Biochemist: The target is a cytidine deaminase from Bacteroidales: MKQKVIETIVNIYRFTELEPEIQVLITKAKEQTKNSYAPYSKFHVGAAVLLENGALFLGSNQENAAFPAGICAERVALSYANSEYPNEPVKAIAIAAYAQQEFSAQPVAPCGICRQSLLEVERRFQSPISIYLFGTEYIYHISSAEKLLPMAFSLDKNEA

The starting design is a 64-residue minibinder: NLQYRDEKGLSAAYFLLIDKMYVFDEKGNYVEIDMKEYPGSDSREDKRRAFDRLVEEYKEKYYQ

Here is the predicted structure of the unmutated complex.
Amino acid sequence: MKQKVIETIVNIYRFTELEPEIQVLITKAKEQTKNSYAPYSKFHVGAAVLLENGALFLGSNQENAAFPAGICAERVALSYANSEYPNEPVKAIAIAAYAQQEFSAQPVAPCGICRQSLLEVERRFQSPISIYLFGTEYIYHISSAEKLLPMAFSLDKNEA
Amino acid sequence: NLQYRDEKGLSAAYFLLIDKMYVFDEKGNYVEIDMKEYPGSDSREDKRRAFDRLVEEYKEKYYQ
Repeated sequence: MKQKVIETIVNIYRFTELEPEIQVLITKAKEQTKNSYAPYSKFHVGAAVLLENGALFLGSNQENAAFPAGICAERVALSYANSEYPNEPVKAIAIAAYAQQEFSAQPVAPCGICRQSLLEVERRFQSPISIYLFGTEYIYHISSAEKLLPMAFSLDKNEA
Repeated sequence: NLQYRDEKGLSAAYFLLIDKMYVFDEKGNYVEIDMKEYPGSDSREDKRRAFDRLVEEYKEKYYQ
């Protein structure tokens, strides 16, 4: 019998402890919640993606009466960034949630589809994506998408 | 990108590709500055000088 241990470290910051570049990213993610179309869940999400070249891309969730046709904030920002700069690695993403007339007190993590979407980009460029999750008192930081999706599905022959 | 932070709580970032600068006070309030409206060439050296000048201006405003 053998065991394999997989750990995920969550770094916890106050806003003023973050690098200025990340402070901007979080600020933009929070502002993007206003552009959300979420009549069904009333859960408004904003995301901001920072590329290694310094480019910034924003997104908000867009729900649909046919639920599978909806798209999360992270995928809006990520897809737009990759479409504009198809060969540029993603450095970081910030995510904020707004519901019931206030920002979430507890940081909200990406859904499973968004975790897989981030991991695909991370593996494509072999470059970890820092993930910042906004809460009203604290920001959570995870150092890569892989840490949010242990034992993830892959078609990569080098991992088979 | 260009970044500055000091012990008194001023933070600043200049996103060179989009020509936007952001300055935060110690409470996290911020201003966004459109750097295309500043005189000078588009050289990296000119952008560094403009960034440094604005950082000093905001230190004077915030640290009085």

Where do they meet?

Structural biologist: The binder's strands lie across a target helix running from P20 through V24 to E31, and also reach target T16 to E19 and A55. All structures and outcomes here are computed, with nothing measured in a lab. Each mutant is compared with its parent, the best design so far.

Biochemist: What do A13H and Y30K do to the binder?

Structural biologist: Together they are expected to hurt badly. In the parent, A13 rests on target P20, while Y30 lies against target T27 and hydrogen-bonds to target E31. The mutant has no reliable placement, and the two effects can't be separated.

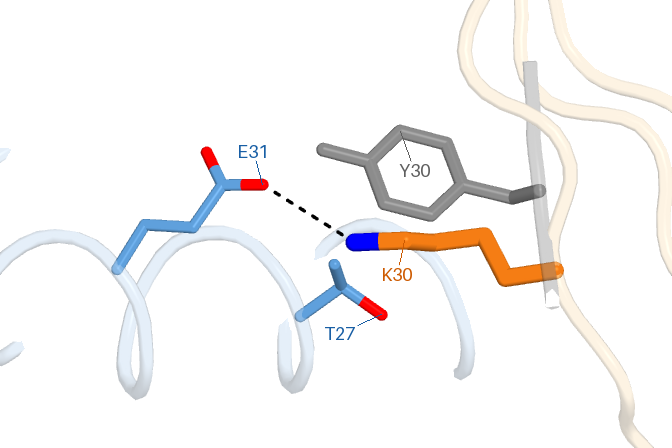
Y30K near target T27 and E31, with the old side chain gray, the new one orange and target residues blue. Only one of the repeated predictions is pictured each time, with dashes for its possible hydrogen bonds; some don't hold up in repeat predictions, and the text doesn't count them.

Biochemist: And Q3Y, in the first strand?

Structural biologist: Predicted affinity is lower. Tyrosine still touches target P20 and E21 and hydrogen-bonds to the latter, but glutamine's bond to that residue's backbone disappears. Binder N1 also loses its bond to target E21.

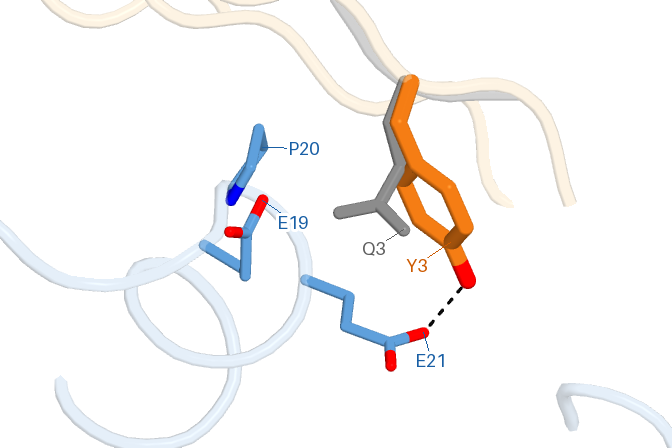
Q3Y beside target E19, P20 and E21.

Biochemist: What about S11W, in the second strand?

Structural biologist: It scores far below the parent. Serine sits against target P20 and hydrogen-bonds to target Q23. Tryptophan may be too bulky there, though no dependable complex emerges to show it.

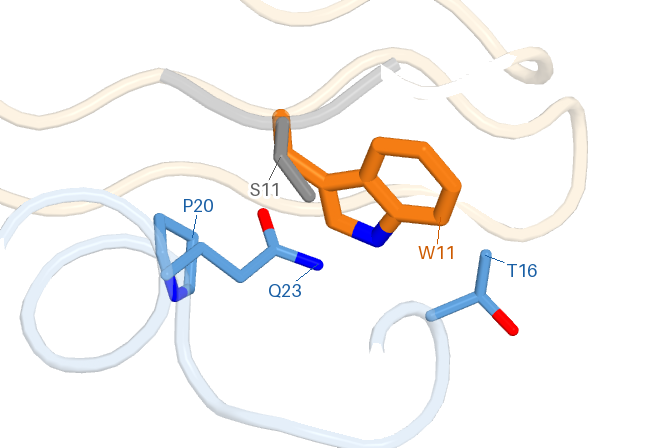
S11W with target T16, P20 and Q23.

Biochemist: A13V, on the same strand?

Structural biologist: Predicted affinity is about the same. Valine keeps the contact with target P20 and adds target E21 without evident benefit, so alanine stays.

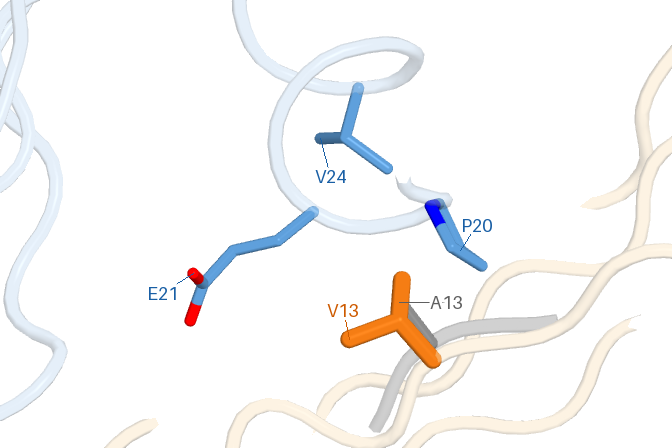
A13V near target P20, E21 and V24.

Biochemist: How does R5K fare, in the first strand?

Structural biologist: It is predicted to strengthen binding, and this mutant becomes the parent. Arginine hydrogen-bonds to the target backbone at T16, E17 and L18 and forms a salt bridge with target E19. Lysine keeps only the bonds to target T16 and L18, but settles against target P20. Its slimmer tip may fit this corner better.

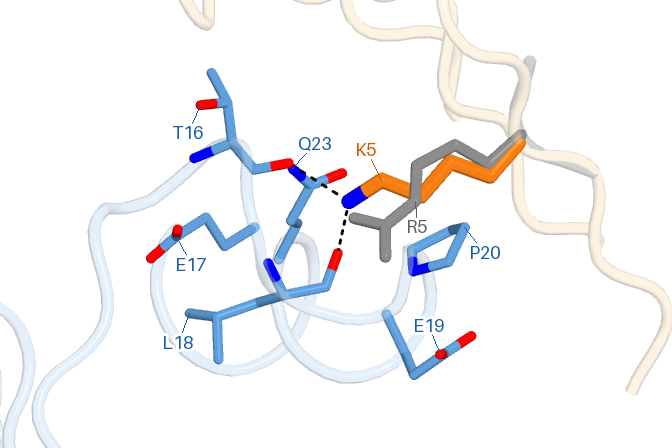
R5K alongside target T16 to P20 and Q23.

Biochemist: F15N, in the binder's second strand?

Structural biologist: That is computed to be unfavorable. The ring covers target E21 and V24, whereas asparagine bonds to the backbone of target G54, apparently a poor exchange for nonpolar contact.

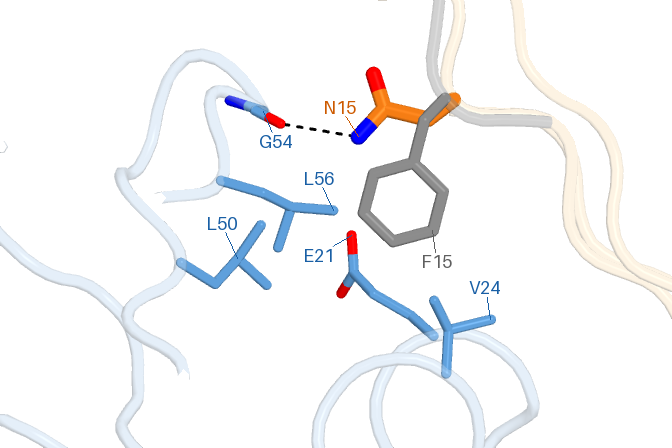
Binder F15N near target E21, V24 and G54.

Biochemist: A13G together with E26D?

Structural biologist: The pair scores below the parent. Glycine lacks the methyl group that meets target P20, while binder loop residue 26 only grazes target T16 in either form. Glycine looks the likelier cause, but this mutant alone can't establish that.

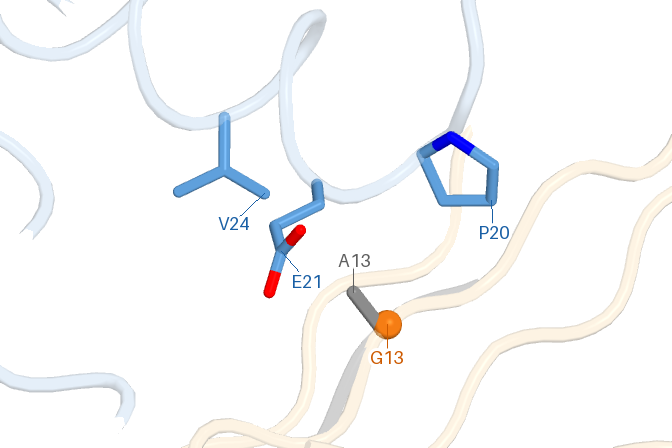
A13G beside target P20, E21 and V24.

Biochemist: K5I with S11A?

Structural biologist: They are predicted to weaken binding. Both new side chains touch target P20, but neither can hydrogen-bond, so the links to target Q23 and the backbone of target T16 and L18 vanish together.

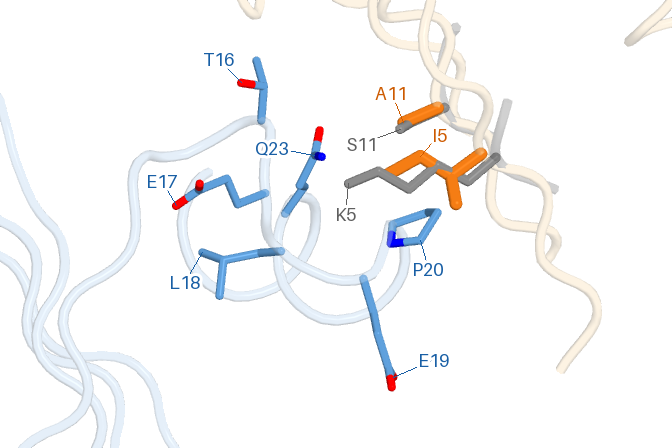
K5I and S11A with target T16 to P20 and Q23.

Biochemist: And E26D alone?

Structural biologist: It scores level with the parent and isn't kept. Either acid merely brushes target T16, which points to A13G as the trouble in the earlier pair.

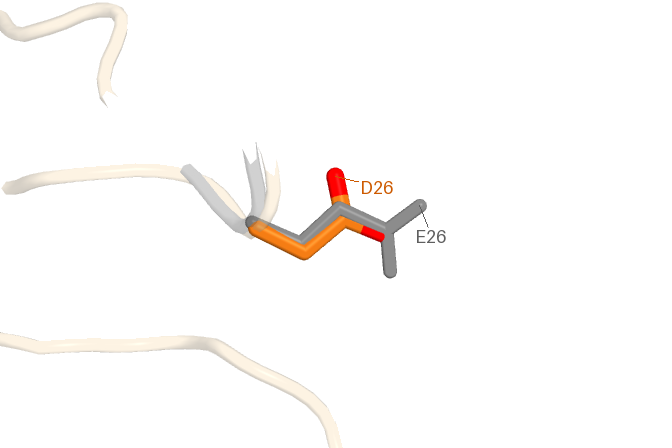
E26D, with no target residue near enough to draw.

Biochemist: What does L17I do, in a binder loop?

Structural biologist: Predicted affinity hardly moves, so leucine stays. It touches target N53 and A55, while isoleucine keeps only the former, a loss that seems tolerable.

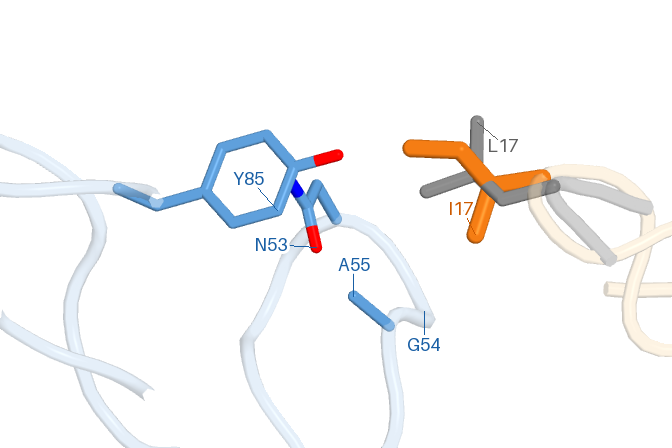
L17I near target N53 and A55.

Biochemist: K5H plus E32L?

Structural biologist: This combination is expected to hurt. Histidine meets target P20 without lysine's backbone bonds, and leucine, in the fourth strand, gives up a salt bridge to target K28 with no lasting contact in return. Either loss could matter.

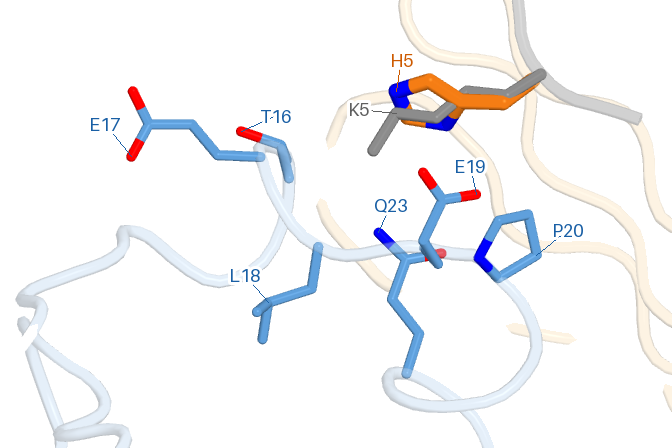
K5H beside target T16, L18 and P20.

Biochemist: Q3I and S11N?

Structural biologist: Predicted affinity is lower. Isoleucine still touches target P20 and E21 but drops the backbone bond. Asparagine keeps the bond to target Q23, adds one to the backbone of target L18, and lies against target P20 and Q23. Elsewhere, binder Y22 gains a bond to target K28, binder K5 loses its bond to target T16, and binder L17 leaves target N53. The gains apparently don't cover the losses.

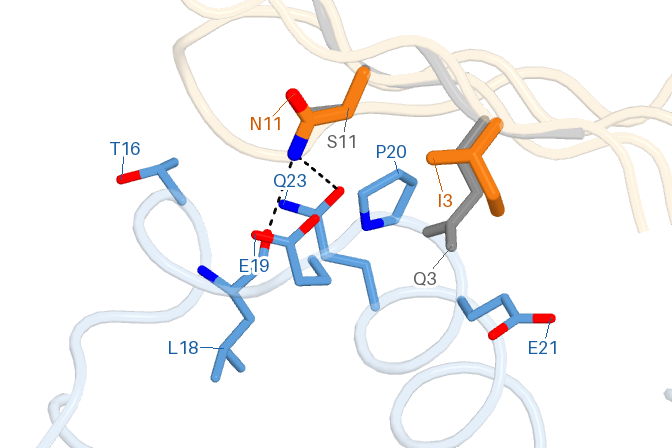
S11N and Q3I with target L18, P20, E21 and Q23.

Biochemist: How about N1T with K5F?

Structural biologist: They are computed to be strongly unfavorable. Threonine, at the binder's tip, preserves the bond to target E21 and rests against it, and binder F15 gains contact with target L50. At position 5, phenylalanine touches target P20 but loses the backbone bonds. Other replacements there lose them too, so the contacts don't explain the size of this drop.

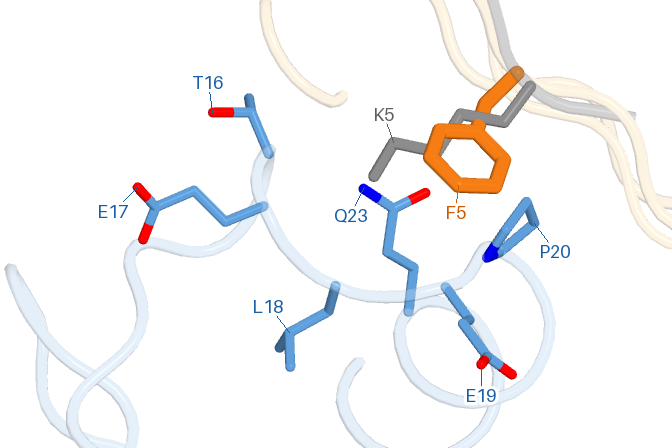
K5F near target T16, L18 and P20.

Biochemist: K5Y with L17D?

Structural biologist: That mutant scores below the parent. Tyrosine likewise retains only target P20. Aspartate gives up leucine's fit against target N53 and A55, just skimming target A55 and Y85. Both changes may contribute, despite a new bond from binder N1 to the backbone of target G54.

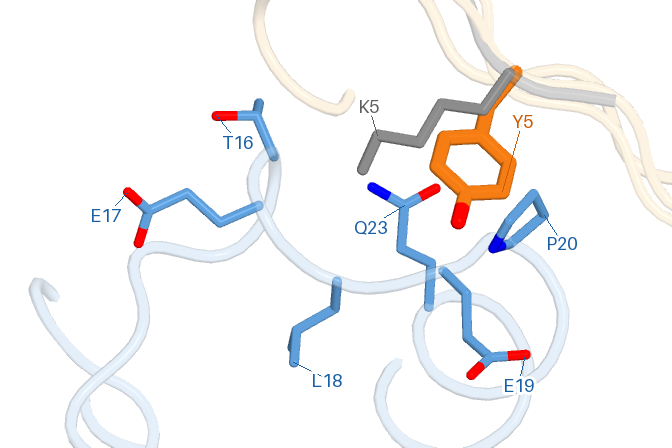
K5Y alongside target T16, L18 and P20.

Biochemist: A12V and L17I?

Structural biologist: They are computed to be roughly neutral, and neither is carried forward. Binder residue 12, in the second strand, scarcely reaches target P20 either way. Isoleucine here holds both target N53 and A55, and binder I18 picks up target L56 to no clear advantage.

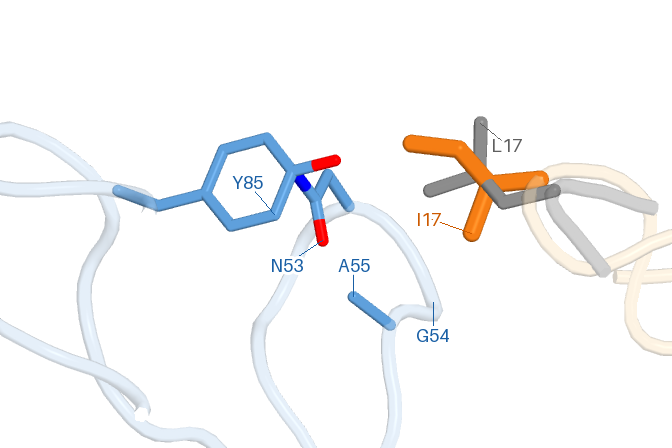
L17I with target N53, G54, A55 and Y85.

Biochemist: And A12E?

Structural biologist: Predicted affinity is far lower, with no trustworthy arrangement of the complex. Alanine's faint contact with target P20 doesn't explain this. Repulsion from target E19 and E21 is one possibility.

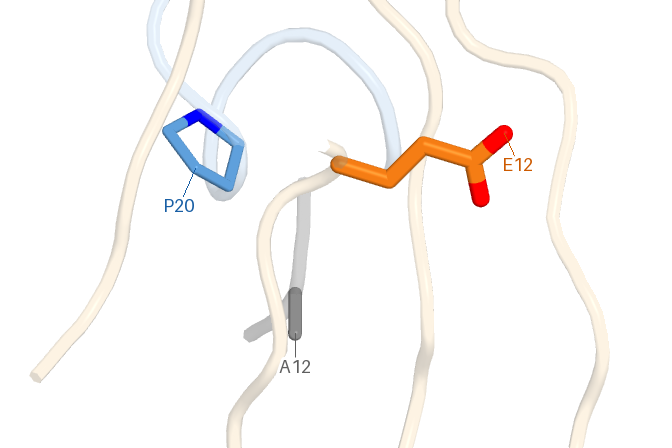
A12E laid onto the parent's pose, near target P20.

Biochemist: What happens with Q3F?

Structural biologist: It is expected to hurt. Phenylalanine stays against target P20 and E21 but, like tyrosine and isoleucine, lacks glutamine's bond to the target backbone, suggesting that this bond matters.

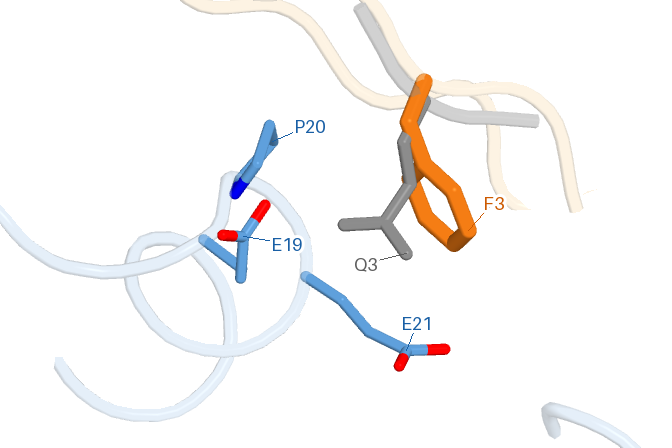
Q3F beside target E19, P20 and E21.

Biochemist: N1E with Q3E?

Structural biologist: The pair is predicted to weaken binding. Binder E3 keeps glutamine's contacts, backbone bond included, but brings negative charge near target E19 and E21. Binder E1 trades a hydrogen bond with target E21 for another close approach of like charges. Repulsion plausibly outweighs a new contact between binder F15 and target L50.

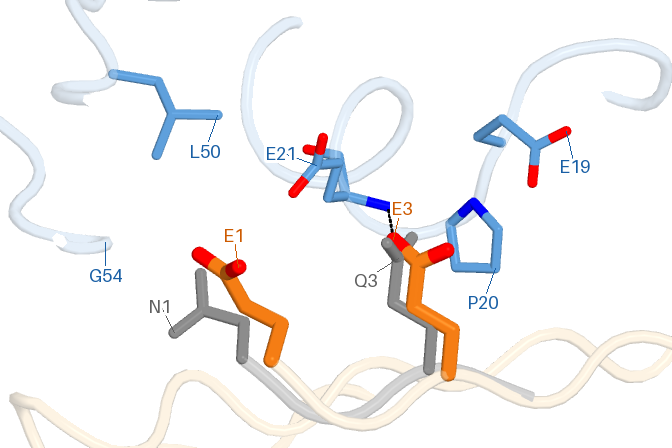
Q3E and N1E near target E19, P20 and E21.

Biochemist: I18A with Y22W?

Structural biologist: Predicted affinity is higher, and both changes are kept. Binder loop residue 18 has no persistent target contact before or after. Tryptophan, in the third strand, covers target V24 and K28 as tyrosine does. Binder N1 now touches target G54 and bonds to its backbone, while binder E32 comes near the like-charged target E31. A broader ring may cover the helix better, but neither change is isolated.

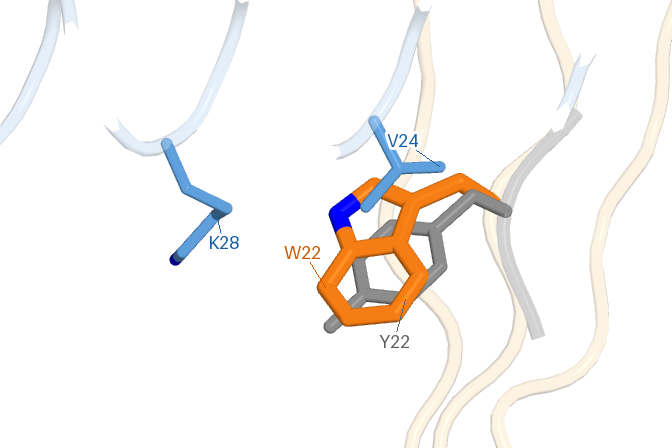
Y22W with target V24 and K28.

Biochemist: Which design comes out best overall?

Structural biologist: The one carrying R5K, I18A and Y22W, which scores above the start and has a confidently predicted interface: NLQYKDEKGLSAAYFLLADKMWVFDEKGNYVEIDMKEYPGSDSREDKRRAFDRLVEEYKEKYYQ

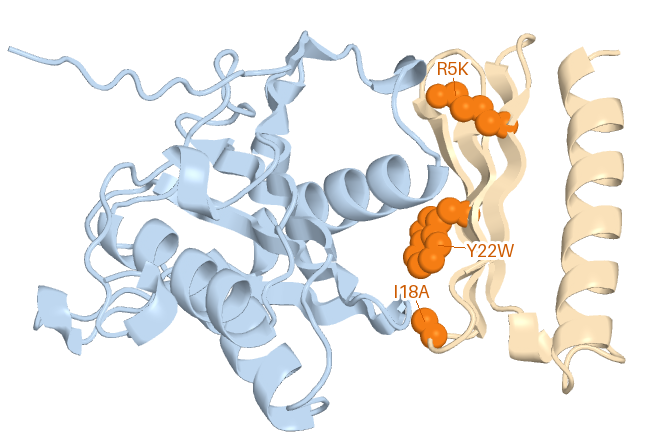
The final complex, with the target pale blue, the binder pale orange and side chains that differ from the start as orange spheres.

Biochemist: So what does this target want from a binder?

Structural biologist: Around target P20, the predictions favor slender hydrogen-bonding side chains: binder Q3 for the backbone of target E21, binder K5 for the backbone of target T16 and L18, and binder S11 for target Q23. Binder position 13 suits a small nonpolar residue, alanine or valine.

Around target V24, they favor aromatic rings at binder positions 15, 22 and 24. Binder Y30 and E32 add polar links to target E31 and K28, though neither is changed alone, and binder position 17 accepts leucine or isoleucine.

They disfavor trading the backbone bonds at binder positions 3 and 5 for nonpolar contact, or the ring at 15 for asparagine. They also argue against great bulk at 11, probably glycine at 13, and glutamate at 12 or at 1 and 3 together, near the target's acidic E19 and E21.